Side-chain substitutions in a minibinder for a DUF5069 protein

The starting design is a 75-residue minibinder of four helices, modelled against a DUF5069 domain-containing protein from Gammaproteobacteria. All structures and effects on binding described here come from computational prediction, not from laboratory measurement.

Target sequence: MIVTMQHLRTVPYFGDKPGFCLPLSRQWFARHGLDFRAFVREGIEAERLLATGDGMAAALVQWARECQERDDG

Starting binder sequence: SPLIDFYVQKSMNMGMAEMIVDAVVRIGDKKNIQELLDFIKRSLREAIEWGLGPYLEEMKKDLDELMKKLEEALN

Here is the predicted structure of the unmutated complex.
């Protein structure tokens, strides 16, 4: 499954504004050796996000799964 | 930067980022305030390079307010 910018910009969290902060997300990708430019252009495999073991990656992947279920149904 | 690393671990959510800036300003540690300001400015400067051009207006809207708070706290 491919996780995209649309998922990242819309992920729900505690607080009034959805989505991840783009500058911090770029830093997060860099810290985990993930290609942020490629992600912005075409997305990233969910498995690569989950391999980081990070809770923010799990939240993003879970949101992408929920969006996918809506599209499939 | 340990400050940026801390924020990446705590939350990448925009609402939380706004609350973190408000807290840093309230505490008044000018080194931390300057560090956040520099990080935001650099991120806006590099946004097109990272493929964020379509999102640049939204980024500016959200981040300009944060930058204004940080700049006022330095004065």
């Amino acid at each position: 499954m491919i996780v995209t910018m649309q998922h990242l910009r819309t992920v729900p969290y505690f607080g009034d504004k959805p989505g991840f902060c783009l500058p911090l997300s770029r830093q997060w990708f860099a810290r985990h050796g993930l290609d942020f430019r490629a992600f912005v252009r075409e997305g990233i495999e969910a498995e690569r996000l989950l391999a980081t073991g990070d809770g923010m990656a799990a939240a993003l992947v879970q949101w992408a799964r929920e969006c996918q279920e809506r599209d499939d149904g | 930067s340990p400050l940026i690393d801390f924020y990446v671990q705590k939350s990448m959510n925009m609402g939380m980022a706004e609350m973190i800036v408000d807290a840093v300003v309230r505490i008044g540690d000018k080194k931390n305030i300057q560090e956040l300001l520099d990080f935001i400015k650099r991120s806006l400067r590099e946004a097109i390079e990272w493929g964020l051009g379509p999102y640049l207006e939204e980024m500016k809207k959200d981040l300009d307010e944060l930058m204004k708070k940080l700049e006022e706290a330095l004065n």

The binder gathers around the target helix that runs through Leu22, Pro23, Leu24 and Gln27. From the loop after the binder's first helix, Met12 reaches into a largely hydrophobic cluster that includes target Phe20, Trp28 and Met56. The third and fourth helices cover target Leu22 and Pro23 and extend toward the basic target residues Arg9, Lys17, Arg26 and Arg37. Each round alters the template, meaning the best design so far, and is judged against it.

Round 1 makes Ile4→Val + Glu18→Ile. Ile4, in the first helix, rests on target Gln27, and Glu18, in the second, forms a salt bridge with target Lys17. The pair is predicted to reduce binding greatly, and the template stands. No reliable bound structure emerges. Losing the charge pair and shortening residue 4 may both matter, but their effects cannot be separated.

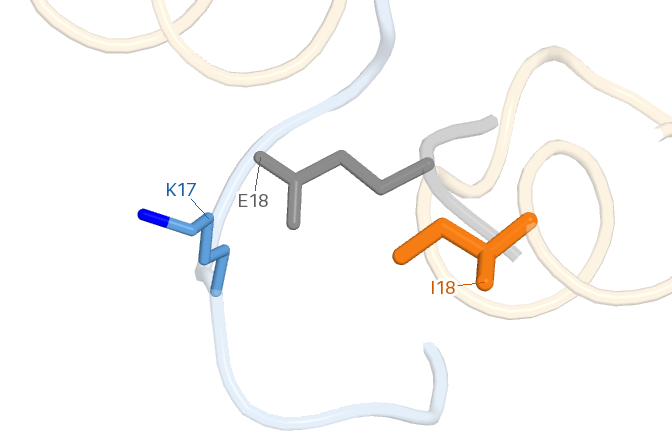
Glu18→Ile beside target Lys17, with the old side chain in gray, the new one in orange and the target in blue. Only one of the repeated predictions is pictured each time, with dashes for its possible hydrogen bonds; only those that persist from model to model count as bonds in the text.

Round 2 makes Ser43→Arg in the third helix, where serine lies against target Pro23. The variant is predicted to be the weaker binder and is set aside. Its placement on the target is uncertain, but a long, positive side chain may fit poorly in a spot close to target Arg26.

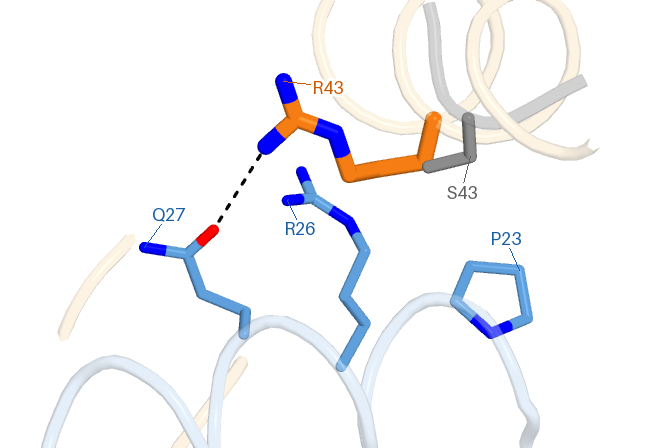
Ser43→Arg with target Pro23, Arg26 and Gln27.

Round 3 makes Tyr7→Phe in the first helix, where tyrosine only grazes target Leu24. With this substitution, the binder is predicted to outperform the template, and it becomes the new one. Phe7 settles against Leu24, while nearby contacts rearrange and binder Ser43 gains a hydrogen bond to target Gln27. Removing the hydroxyl probably lets the ring sit more comfortably on a nonpolar surface.

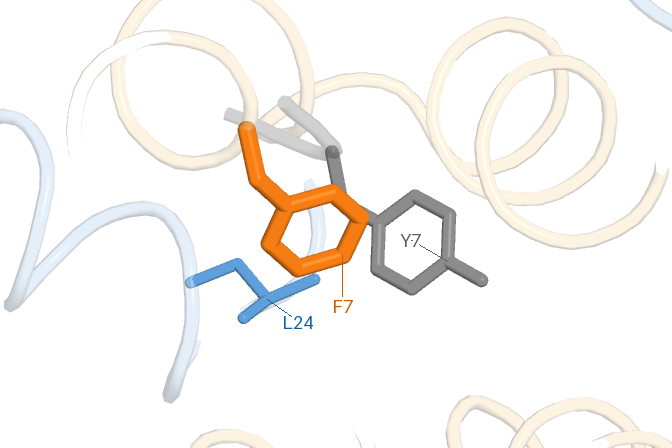
Tyr7→Phe with target Leu24.

Round 4 makes Tyr55→Asp in the fourth helix, replacing a ring that touches target Arg9 and Leu22. The prediction is reduced binding, so tyrosine stays. Asp55 still meets Leu22 but forms no salt bridge with Arg9, and binder Glu58 loses its own bridge to that arginine. A charge placed against leucine probably gives up water without adequate compensation.

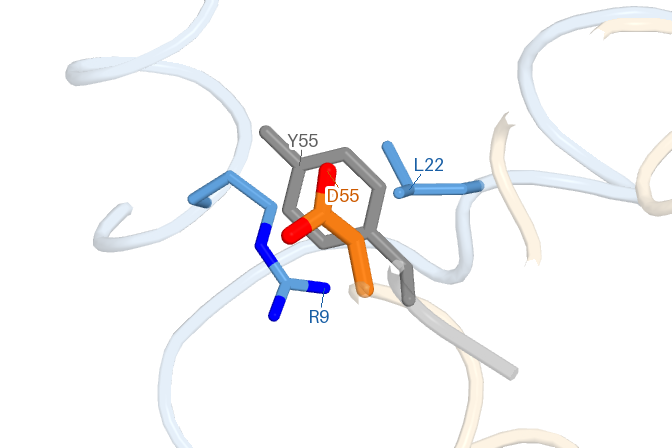
Tyr55→Asp with target Arg9 and Leu22.

Round 5 combines Val8→Tyr + Trp50→Ser. Val8, in the first helix, contacts target Gln27 and Arg31, while Trp50, in the third, lies along target Arg26 and Arg37. The variant is computed to bind more weakly than the template and is dropped. Tyr8 keeps both neighbors and adds a hydrogen bond to the Gln27 backbone, whereas Ser50 makes only a backbone hydrogen bond to Arg37. The loss of tryptophan's broad surface may be responsible, though the added bulk at position 8 could be too.

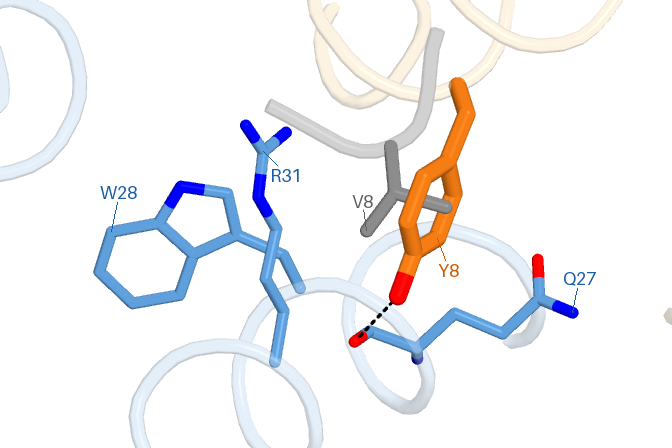
Val8→Tyr with target Gln27, Trp28 and Arg31.

Round 6 makes Gly15→Ile in the binder's second helix, where glycine has only a glancing contact with target Phe14. Carrying isoleucine, the binder is expected to underperform the template, which is retained. Ile15 reaches Phe14 and the target's own Gly15, but binder Asn13 loses its hydrogen bond to the Phe14 backbone, and binder Met16 loses contact with Phe14. The added bulk appears to displace useful neighbors.

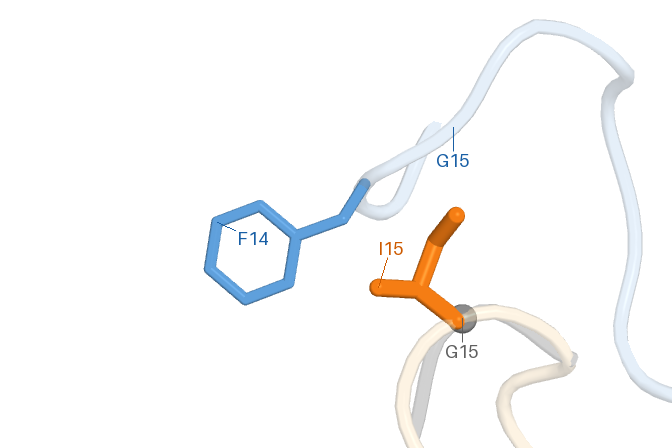
Binder Gly15→Ile with target Phe14 and Gly15.

Round 7 makes Met59→Asp in the fourth helix, where methionine covers target Leu22 and Pro23. The substitution is predicted to enhance binding and enters the template. Asp59 forms a salt bridge with target Arg9, taking over from binder Glu58, and hydrogen bonds to the Leu22 backbone while touching target Cys21 and Pro23. Binder Leu56 now covers Leu22 and Pro23. Unlike the aspartate at position 55, this one finds polar partners, which probably repay the cost of bringing a charge into the interface.

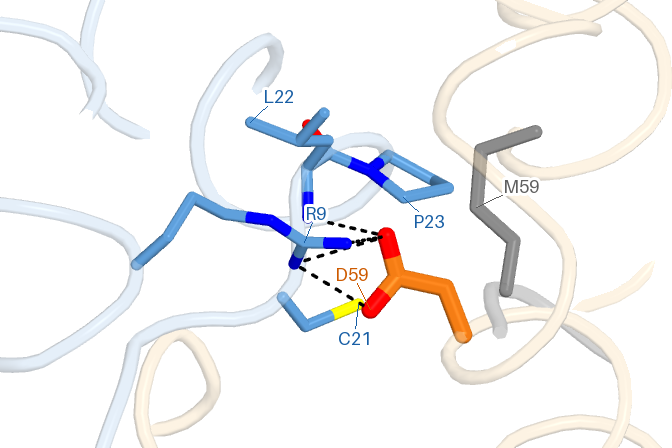
Met59→Asp with target Arg9, Cys21, Leu22 and Pro23.

Round 8 makes Asn13→Met in the loop. Asparagine nestles among target Tyr13, Phe14 and Phe20 and hydrogen bonds to the Phe14 backbone. The variant is modelled as the weaker binder and is not kept. Met13 retains the aromatic neighbors and adds target Met56, but the hydrogen bond disappears, as does the contact of binder Met19 with Phe14. A well-placed polar bond seems to be worth more here than extra nonpolar surface.

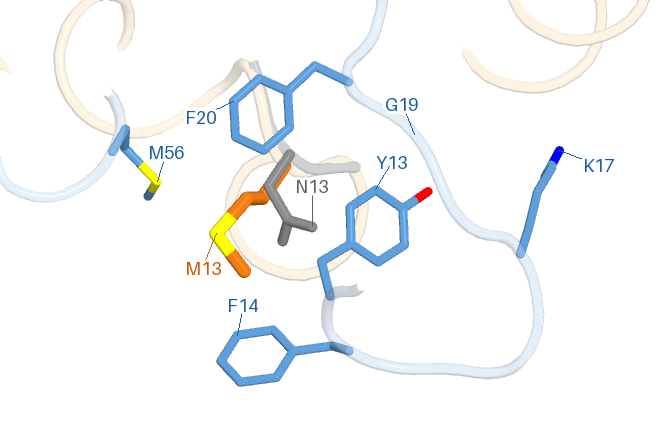
Asn13→Met with target residues including Tyr13, Phe14, Phe20 and Met56.

Round 9 makes Trp50→Glu, removing a ring that in the current template rests on target Phe36 and Arg37. With glutamate in place, the binder is predicted to surpass the template and replaces it. Glu50 forms salt bridges with target Arg26 and Arg37 and a backbone hydrogen bond to Arg37, while binder Leu52 gains contact with target Val40. Charge pairing, which the earlier serine could not offer, probably suits this basic patch better than aromatic bulk does.

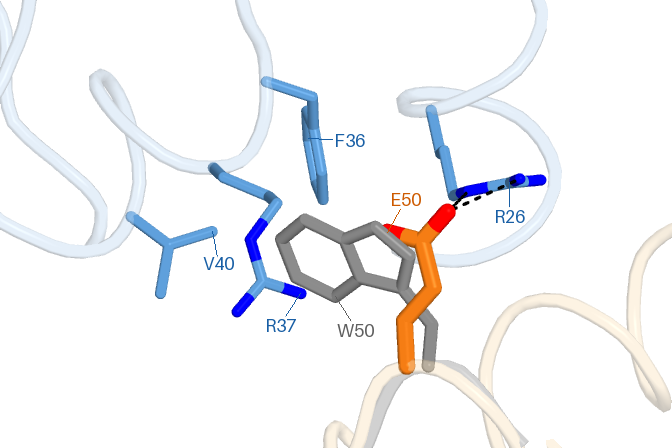
Trp50→Glu with target Arg26, Phe36, Arg37 and Val40.

Round 10 makes Phe7→Glu at the contact with target Leu24. The computed effect is reduced binding, and phenylalanine stays. Glu7 leaves Leu24 to pair with target Arg31, while binder Asp5 loses its bridge to that arginine and binder Val8 parts from target Gln27 and Trp28. The variant apparently exchanges one salt bridge for another and sacrifices packing in the process.

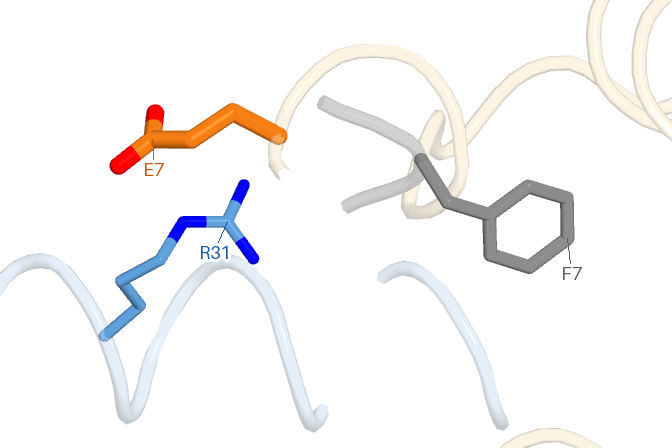
Phe7→Glu with target Arg31, the old binder superimposed on the new pose.

Round 11 makes Asp59→Ala, deleting the carboxylate that engages target Arg9 and the Leu22 backbone. This variant is the weaker binder by prediction, so aspartate is kept. Alanine touches only target Pro23, and binder Leu56 slips off Leu22. Since both methionine and alanine fare worse than aspartate, its advantage probably lies in its polar bonds and not simply in smaller size.

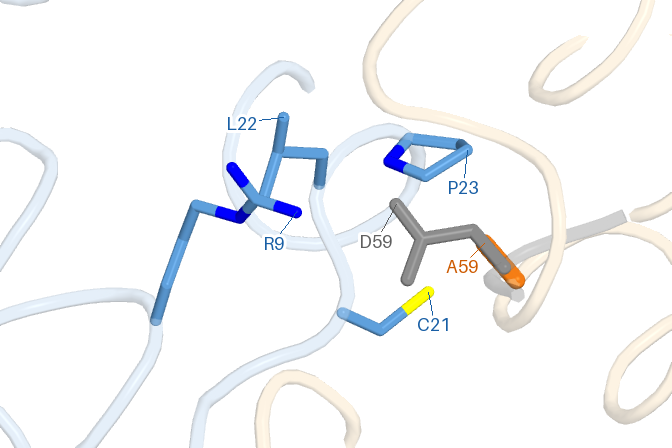
Asp59→Ala with target Arg9, Cys21, Leu22 and Pro23.

Round 12 makes Ser11→Gly in the loop, where serine scarcely reaches target Leu24. With glycine there, the binder roughly matches the template in predicted binding, and the template is unchanged. Gly11 is just as marginal a contact. Binder Ser43 and Leu63 lose some packing at no evident cost, and the serine side chain seems to contribute little.

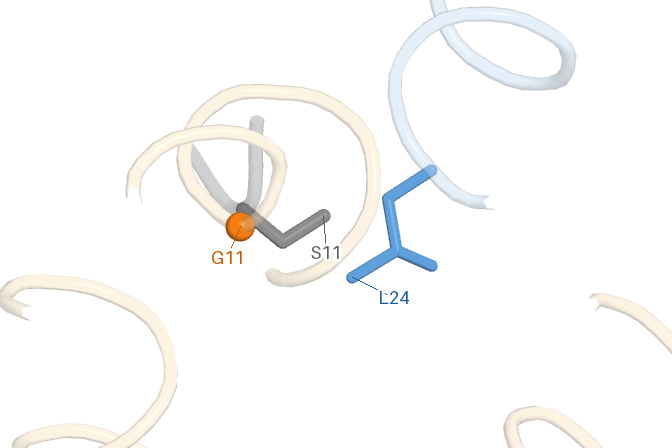
Ser11→Gly with target Leu24.

Round 13 combines Val8→Thr + Met16→Val. Val8 now sits against target Gln27, Trp28 and Arg31, and Met16, in the second helix, against target Phe14. Together the substitutions are predicted to reduce binding, and neither is kept. Thr8 holds Gln27 and Arg31 but loses Trp28, while Val16 still meets Phe14. A hydroxyl may suit the tryptophan surface poorly, or the branched valine may destabilize its helix; this round cannot distinguish the two.

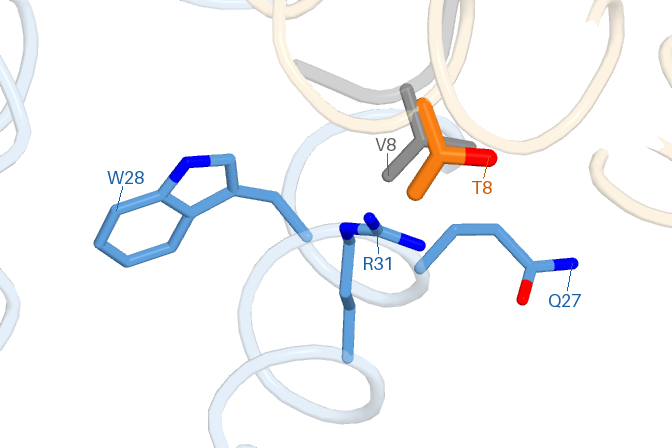
Val8→Thr with target Gln27, Trp28 and Arg31.

Round 14 combines Ser11→Gly + Tyr55→Leu. Ser11 brushes target Leu24, and Tyr55 by now makes only a backbone hydrogen bond to target Arg9. The variant is predicted to be the stronger binder, and both substitutions pass into the template. Leu55 preserves that bond and adds contact with target Leu22. Gly11 remains peripheral, though nearby binder Lys10 and Met16 gain contacts with target Tyr13, and binder Met12 with Leu24. Because glycine alone made little difference, leucine is the likelier cause, although the two may cooperate. A nonpolar fit against Leu22 would also explain why aspartate fared poorly here.

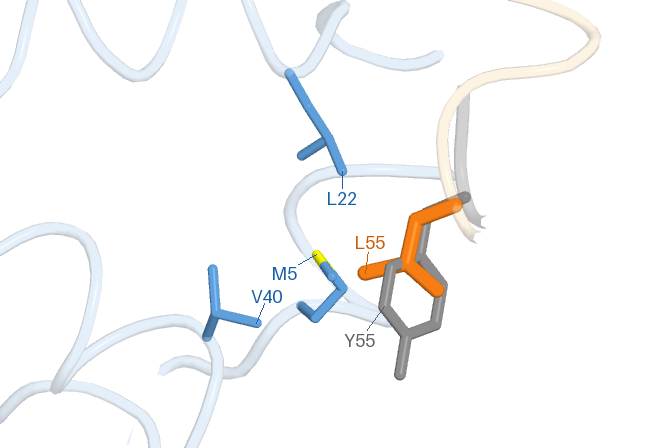
Tyr55→Leu with target Met5, Leu22 and Val40.

Round 15 makes Phe7→Ser, replacing the ring that lies on target Leu24. With serine in place, the binder is predicted to fall short of the template and is set aside. Ser7 has no consistent target contact, and binder Asn13 loses its hold on target Phe14. Tyrosine, glutamate and serine all trail phenylalanine, suggesting that this position needs a sizeable, wholly nonpolar side chain.

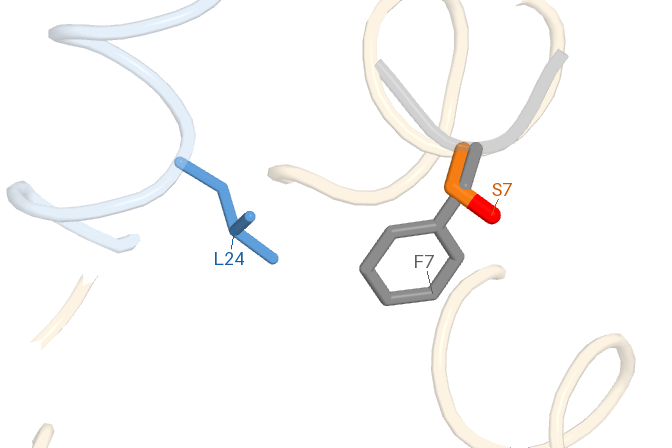
Phe7→Ser with target Leu24.

Round 16 makes Met12→Glu in the loop. Methionine is surrounded by target Phe20, Leu24, Ser25, Trp28 and Met56, and its backbone hydrogen bonds to that of target Cys21. The prediction is a large loss of binding, and the template stands. Glu12 keeps all the same partners, so contacts alone do not explain the result. The likely cost is the burial of a negative charge in a hydrophobic pocket with no positive partner.

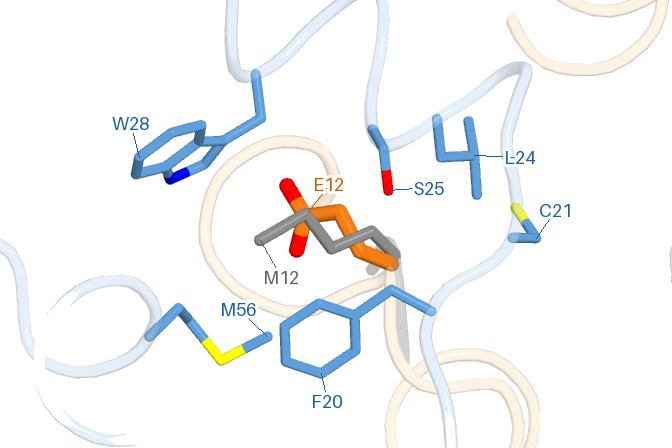
Met12→Glu with target Phe20, Cys21, Leu24, Ser25, Trp28 and Met56.

The best design of the series is the template from round 14, which carries Tyr7→Phe + Ser11→Gly + Trp50→Glu + Tyr55→Leu + Met59→Asp. It is predicted to bind far better than the starting design, and its interface is modelled with confidence.

Final binder sequence: SPLIDFFVQKGMNMGMAEMIVDAVVRIGDKKNIQELLDFIKRSLREAIEEGLGPLLEEDKKDLDELMKKLEEALN

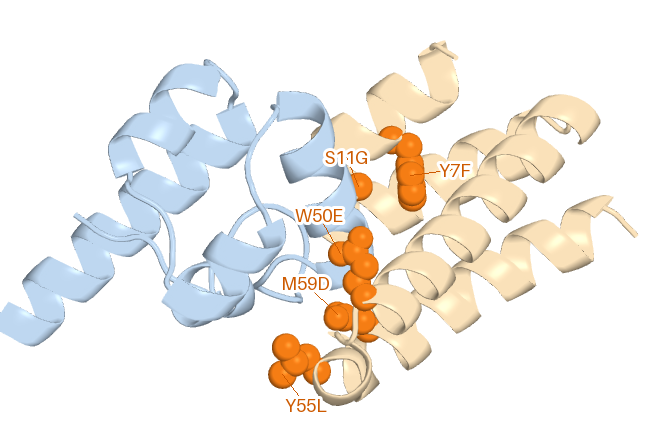
The whole final complex, with the target in pale blue, the binder in pale orange and the side chains that differ from the start as orange spheres.

Against this target, the predictions favor nonpolar side chains at three binder sites: methionine at 12 in the pocket lined by target Phe20, Trp28 and Met56, phenylalanine at 7 on target Leu24, and probably leucine at 55 on target Leu22. They favor acidic side chains where suitable partners are within reach, with glutamate at 50 beside target Arg26 and Arg37, and aspartate at 59 engaging target Arg9 and the Leu22 backbone. In and just after the binder's loop, they favor asparagine at 13 for its bond to the target Phe14 backbone and glycine at 15, apparently to leave room for it. Position 11 accepts either serine or glycine.

The predictions disfavor acidic residues at 7, 55 and above all 12, as well as serine at 7, isoleucine at 15, arginine at 43 and the removal of polar groups at 13 or 59. Binder Ile4, Val8, Met16 and Glu18 are prudent to keep, although they were changed only in pairs. Throughout, a predicted contact appears to help most when its chemistry suits the target surface and it leaves the important neighboring interactions intact.